# Editing a minibinder against a Hufsiella arboris beta-barrel

The binder covers a largely hydrophobic stretch of beta strands, along with neighbouring loops that carry polar and acidic side chains. This surface belongs to an outer membrane beta-barrel protein from Hufsiella arboris, and the binder is an 88-residue minibinder with four helices.

Target sequence: MKNLLVLFVFFALSGNLAFSQSRGGSSYSTAAGLRVDFGTGWTGVGPNIKHFFNSHDAIDASLLFYDHAIGIGGEYQYNGPITGAAGLKWYAGLGPQIVFATWENGPTYLYLNPVVGLDYKITGAPIDLAFDWRPAFRLTQGTDFTAGRFGLSARFTF

Starting binder: DKEEISEILKKAIEILEKRLKMKKDNEKIKKKIKKELKELIKDFDDDDDDDDADEDAFKILDTVFEIMFSEKFIKFMIEFLKALLKAL

Backbone model:
Amino acid sequence: MKNLLVLFVFFALSGNLAFSQSRGGSSYSTAAGLRVDFGTGWTGVGPNIKHFFNSHDAIDASLLFYDHAIGIGGEYQYNGPITGAAGLKWYAGLGPQIVFATWENGPTYLYLNPVVGLDYKITGAPIDLAFDWRPAFRLTQGTDFTAGRFGLSARFTF
Amino acid sequence: DKEEISEILKKAIEILEKRLKMKKDNEKIKKKIKKELKELIKDFDDDDDDDDADEDAFKILDTVFEIMFSEKFIKFMIEFLKALLKAL
Repeated sequence: MKNLLVLFVFFALSGNLAFSQSRGGSSYSTAAGLRVDFGTGWTGVGPNIKHFFNSHDAIDASLLFYDHAIGIGGEYQYNGPITGAAGLKWYAGLGPQIVFATWENGPTYLYLNPVVGLDYKITGAPIDLAFDWRPAFRLTQGTDFTAGRFGLSARFTF
Repeated sequence: DKEEISEILKKAIEILEKRLKMKKDNEKIKKKIKKELKELIKDFDDDDDDDDADEDAFKILDTVFEIMFSEKFIKFMIEFLKALLKAL
């Protein structure tokens, strides 16, 4: 098991480094890694992927484990550069999230998540970091709004 | 600041460690979620369209959830978060 994990990480790092260097380091088309969702109430963690269709338009998707729920979310993001800060982009977007309670007969919630955040591609490494504010509008099982939701993402770029 | 990020990462690790211990519960949750998503997909687009697309979507869901809940993948996420915590 240790040998398999080490080999997987080695191959992933090797492939990612080659991709990033050929792209110049400050831009990427796809990044995959982890997101940690935090703030008011609950913390979530799980796999995350972000993919650019062009220099501005991207899809960001996550599957998150919460303490008593599982979340599946996706969002469209418009990304723009920040003058004077190479590798740094702002983004704003919107998307749905479905949240499944993990107990028997627990409810399923539908949310709408607007988002604003910062995406930082580290020059010379296949690493991308992001921080955002992603408030949640619950649309089912009664309406609700939670403003204090934030996220941190750490991703490998291709 | 560093202390806040550290506490967030520690909480994330705690969530993953709990999930790693809950094997029977994980199987129930996977079945529940797959069933609900299958019904949702079918309700949105099921008008004698292409059952092949529904079948392919269902295979992808099955694979994704089996990976996401696997012991190996959850342990990988825990180690990744621990490495980030150490780098702080």

All structures and effects on binding here are a model's predictions, not measurements. Each variant is made from, and compared with, the best design so far, called the working design. Edits always refer to binder residues.

## I33V, M68Y and L81I

Problem: What happens when I33V in helix 2, M68Y in helix 3 and L81I in helix 4 are combined?

Solution: The variant is a poorer predicted binder and is set aside. V33 keeps target F100 but no longer reaches target I70. Y68 still touches target L63 and F65, adds P47, and hydrogen-bonds to the backbone of L64 and F65. I81 meets target L34 as leucine did. The new hydrogen bonds do not bring a net gain, though no single edit can be blamed.

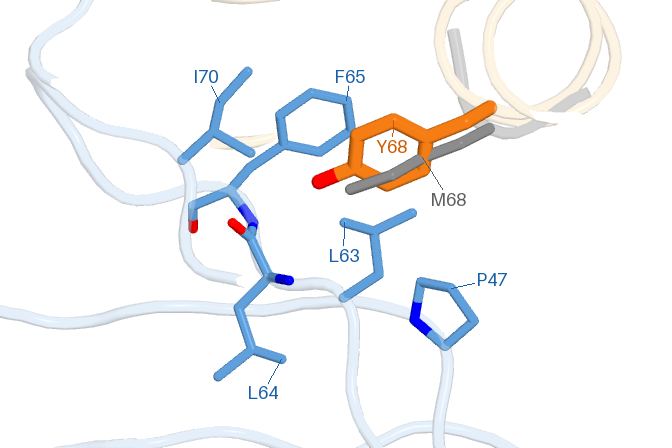
M68Y is shown near target P47, L63, L64 and F65, with the old side chain gray, the new one orange and target residues blue. These views use one predicted model apiece and draw its polar contacts as dashes; a bond that most other predictions lack is treated as absent in the text.

## M77V

Problem: Can valine stand in for methionine in helix 4 through M77V?

Solution: The edit is predicted to be deleterious and is dropped. M77 spans target L34, G46 and F65, whereas V77 reaches only L34. Binder I8 and A12 also lose target V36, and binder L81 loses L34, although helix 1 gains contacts around target D67. Glycine leaves room on a strand's surface, which long, flexible methionine probably fills better than valine.

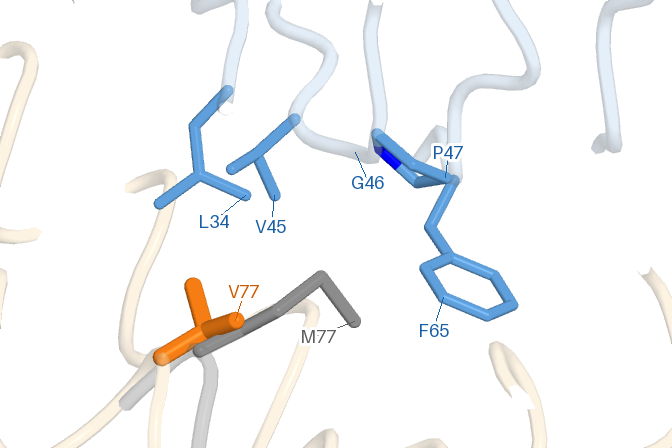
M77V is shown with target L34, G46 and F65.

## L16F, R19K and L84M

Problem: How does the design respond to L16F and R19K in helix 1, with L84M in helix 4?

Solution: The calculation strongly disfavors the variant, and it is discarded. Beforehand, L16 rests against target V45 and F65, R19 lies against that same F65, and L84 only grazes target A154. Afterwards, the model cannot place the binder reliably. A rigid ring at 16 may crowd the site, but the edits are not separated.

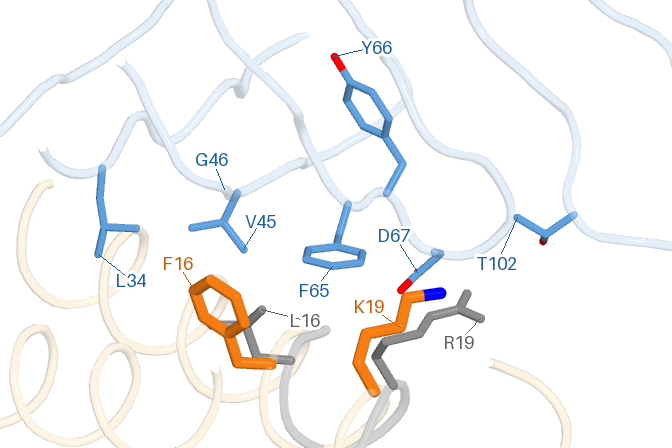
L16F and R19K are shown near target V45, F65 and D67.

## I29M

Problem: What does the unbranched side chain of I29M do in helix 2?

Solution: The modelled interface deteriorates, so isoleucine stays. M29 retains the contact with target T102 and adds target I70. Elsewhere, binder F65 gains target L63 and binder M68 loses target L64. These shifts do not clearly explain the result.

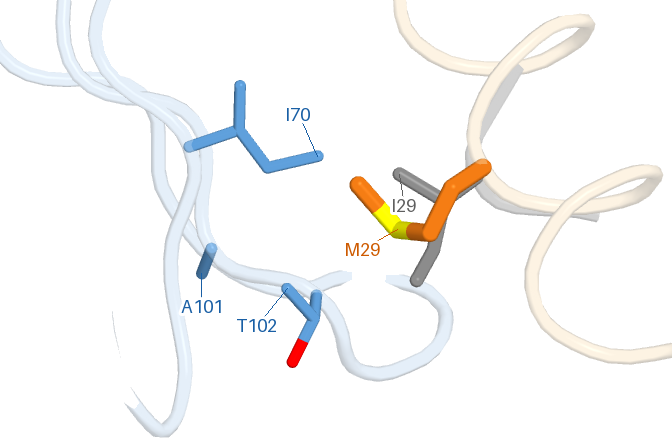
I29M is shown beside target I70, A101 and T102.

## A12I, D25T and F80T

Problem: What follows from A12I in helix 1, D25T in helix 2 and F80T in helix 4?

Solution: The variant is a much poorer predicted binder and is not kept. In the working design, A12 sits against target V36 and V45, F80 covers target L34, A154 and F156, and D25 has no lasting contact. The variant has no dependable bound position. Crowding at 12 and loss of the aromatic surface at 80 are both plausible causes.

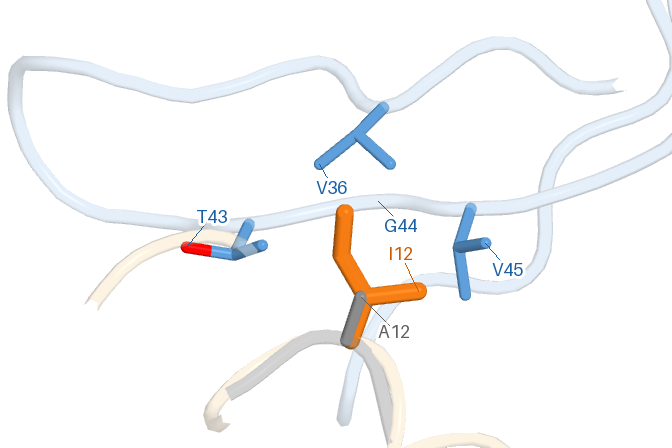
A12I is shown near target V36 and V45, with the variant laid onto the earlier design's pose.

## L61V

Problem: Does shortening a helix 3 side chain with L61V matter?

Solution: The edit is predicted to be beneficial and enters the working design. Neither leucine nor valine here touches the target consistently, but binder L37 gains target I72. The effect may be indirect, perhaps a small change in how the helices settle together.

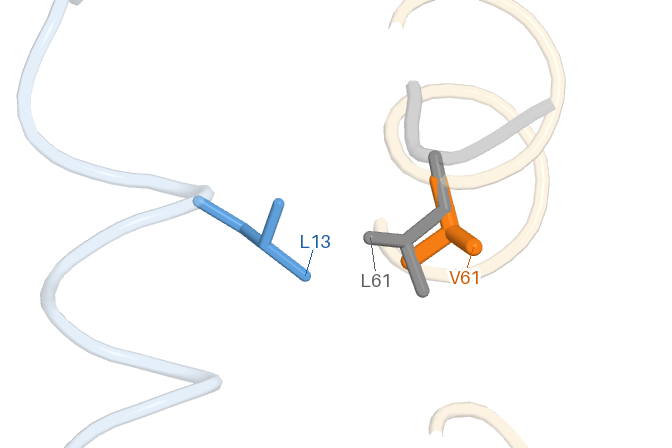
L61V is shown with target L13, with the old binder laid onto the new pose.

## I41W

Problem: How does a large aromatic side chain fare in helix 2 with I41W?

Solution: It is disfavored by the calculation, and I41 remains. Neither residue makes a stable target contact. Binder L37 loses target I72, while binder M68 gains target P47. The bulky ring may shift neighbouring helices without adding interface of its own.

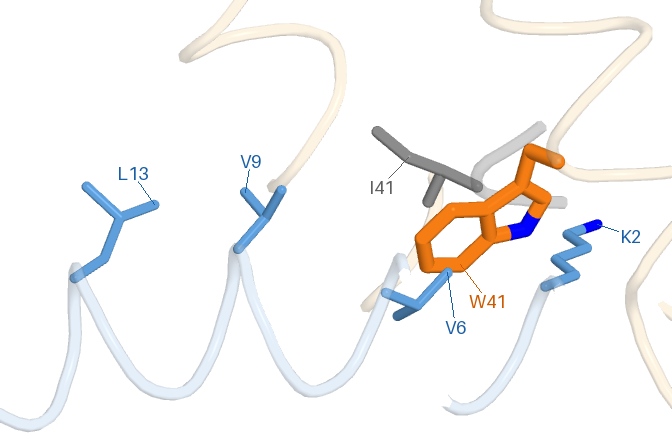
I41W is shown with target V6, V9 and L13.

## I15R, K32M and F73H

Problem: What is the effect of I15R in helix 1, K32M in helix 2 and F73H in helix 4?

Solution: The modelled interface deteriorates sharply, and the edits are abandoned. Originally, I15 nestles among target T43, V45 and F65, K32 hydrogen-bonds to the backbone of target A101 and G106, and F73 rests on target P47. The variant's placement is too uncertain to assign contacts. Each edit is a plausible mismatch: two hydrophobic contacts become polar, and a hydrogen-bond donor disappears.

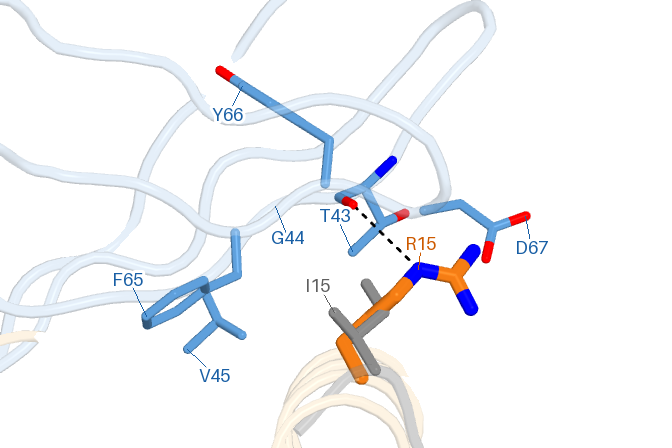
I15R is shown among target T43, V45, F65 and D67.

## I8L, F44M and V61A

Problem: What comes of the hydrophobic swaps I8L, F44M and V61A, in helices 1, 2 and 3 respectively?

Solution: Together they are predicted to be deleterious and are not carried forward. L8 touches target V36 and F38 just as isoleucine does, and positions 44 and 61 still lack steady target contacts. Binder L37 loses target I72 and F100, and binder M68 trades target L64 for P47. Packing within the binder may suffer, but the contacts identify no cause.

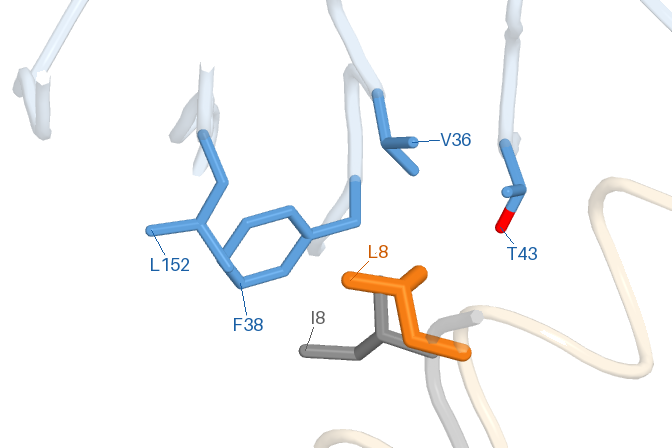
I8L is shown next to target V36 and F38.

## F44L

Problem: What changes when F44L removes an aromatic ring from helix 2?

Solution: The edit is predicted to be neutral, and the working design keeps F44. Neither side chain engages the target steadily, so the ring appears unimportant to the modelled interface.

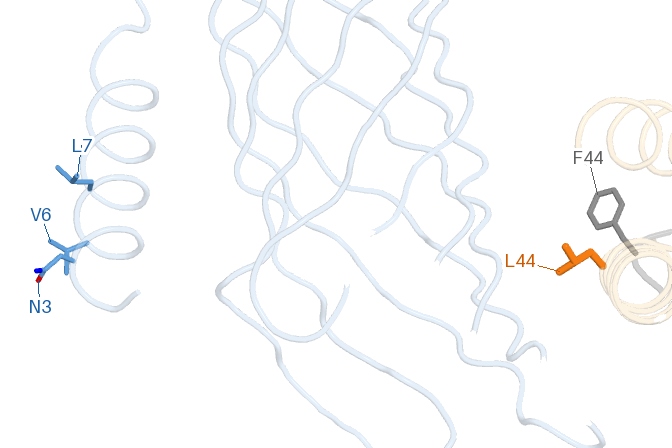
F44L is shown with target N3, V6 and L7.

## K32R, E36T and F65L

Problem: How do K32R and E36T in helix 2 combine with F65L in helix 3?

Solution: The variant is favored by the calculation and becomes the working design. R32 keeps lysine's hydrogen bonds to the backbone of target A101 and G106, adds bonds to the P107 backbone and to T108, and lies against F100. T36 keeps target F100 but gives up glutamate's bond to T108. Binder L65 loses target I72 and only brushes L63.

Arginine's broad, donor-rich tip suits a loop with exposed carbonyls and may drive the gain, although it is not tested alone. Binder L37 and M68 shift contacts exactly as in the variant with I8L, F44M and V61A, so those shifts are a poor guide to outcome.

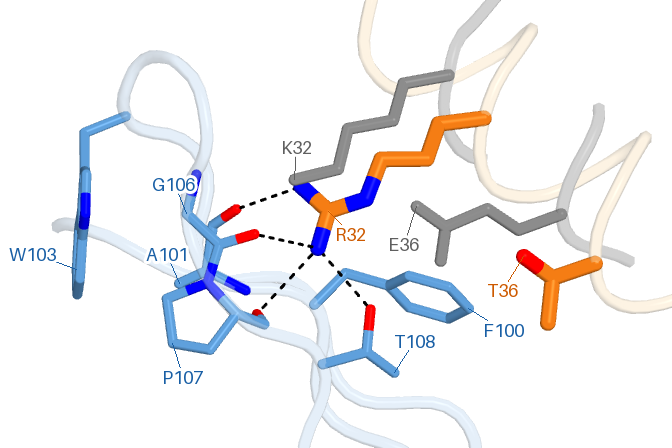
K32R and E36T are shown with target F100, A101, G106, P107 and T108.

## L16K

Problem: What happens when L16K introduces a positive charge into helix 1?

Solution: The edit is predicted to be strongly deleterious, so leucine stays. L16 contacts target V45 and F65, but with lysine the model finds no convincing complex. Burying a charge against these nonpolar residues is probably costly. Both this variant and the one containing L16F fare badly, though only here is position 16 isolated.

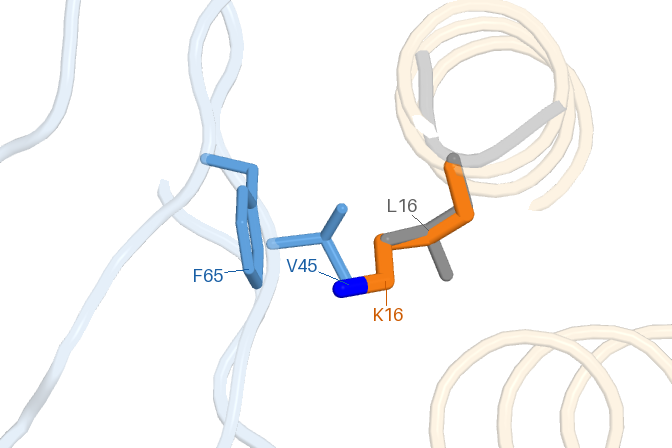
L16K is shown near target V45 and F65, with the variant laid onto the earlier design's pose.

## R19W, T36W and F69Y

Problem: What results from R19W in helix 1, T36W in helix 2 and F69Y in helix 3?

Solution: The calculation heavily disfavors this set, and it is left behind. In the working design, R19 touches target F65, T36 touches target F100, and F69 contacts target F65 and I70. No trustworthy binding arrangement emerges after the edits. The tryptophans may be too bulky, or the tyrosine hydroxyl may lack a partner.

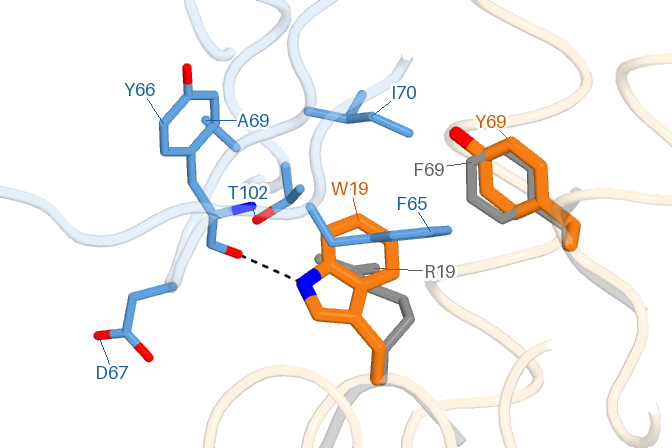
R19W and F69Y are shown near target F65, Y66 and I70.

## L81R

Problem: How does arginine behave in helix 4 with L81R?

Solution: The variant is a far poorer predicted binder, and L81 is retained. R81 keeps leucine's contact with target L34, adds V45 and hydrogen-bonds to the R35 backbone. Binder A12 loses target V36, while binder I29 gains target I70. The hydrogen bond probably cannot repay the cost of placing a charge on hydrophobic strands.

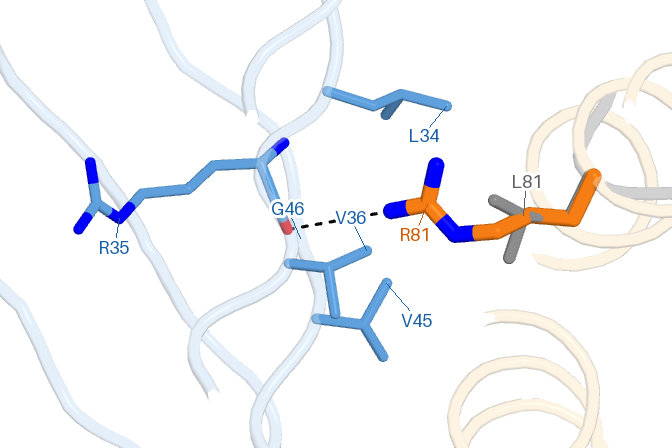
L81R is shown with target L34, R35 and V45, with the old binder laid onto the new pose.

## M68V

Problem: What does a compact, branched side chain do in helix 3 with M68V?

Solution: The modelled interface improves, and the edit is kept. In the working design M68 touches target P47 and L63, and V68 holds both while adding target F65. Valine may let the helix sit more snugly against the strands. The same swap is disfavored at 77, where reach seems to matter more.

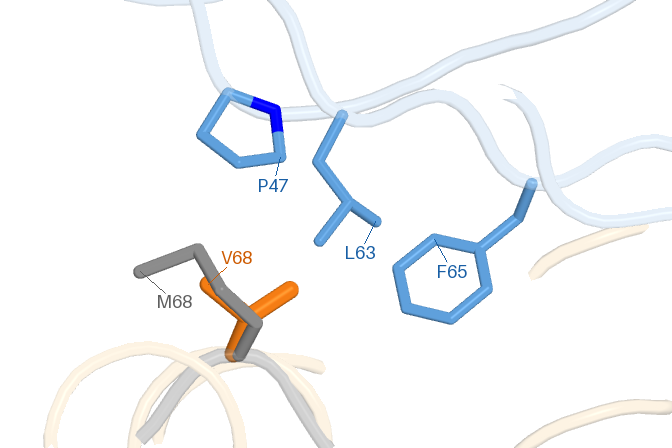
M68V is shown against target P47, L63 and F65.

## The resulting design

The best design carries K32R, E36T, L61V, F65L and M68V. It is a far better predicted binder than the start, and its interface is modelled with confidence.

Final binder: DKEEISEILKKAIEILEKRLKMKKDNEKIKKRIKKTLKELIKDFDDDDDDDDADEDAFKIVDTVLEIVFSEKFIKFMIEFLKALLKAL

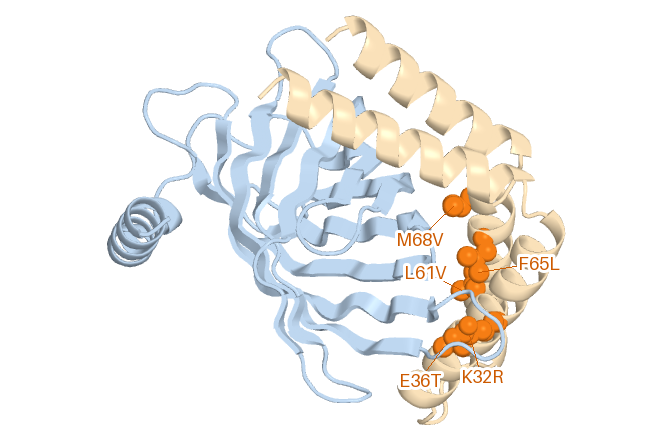
The whole final complex is shown with the target pale blue, the binder pale orange and side chains that differ from the start as orange spheres.

## What this target wants

The predictions favor nonpolar cover for the strands. Binder I8, A12, I15 and L16 cover target V36, F38, V45 and F65, while binder V68, F69, F73, M77, F80 and L81 cover target L34, G46, P47, L63, F65 and I70. Single edits support leucine at 16 and 81, long methionine at 77, compact valine at 68 and isoleucine at 29. Valine at 61 appears to help indirectly.

At the loops, the favored design uses polar partners. Binder K11 and K18 form salt bridges with target D67, and binder K28 with target E104. Binder R32 hydrogen-bonds to target A101, G106, P107 and T108, and joins binder I33 and T36 against target F100.

The predictions argue against positive charge at binder 16 or 81, valine at 77 and tryptophan at 41. Added bulk at 12, 16, 19 or 36 is also suspect, though it is tried only in combination. Extra contacts alone do not ensure better predicted binding when a side chain's chemistry mismatches the surface beneath it.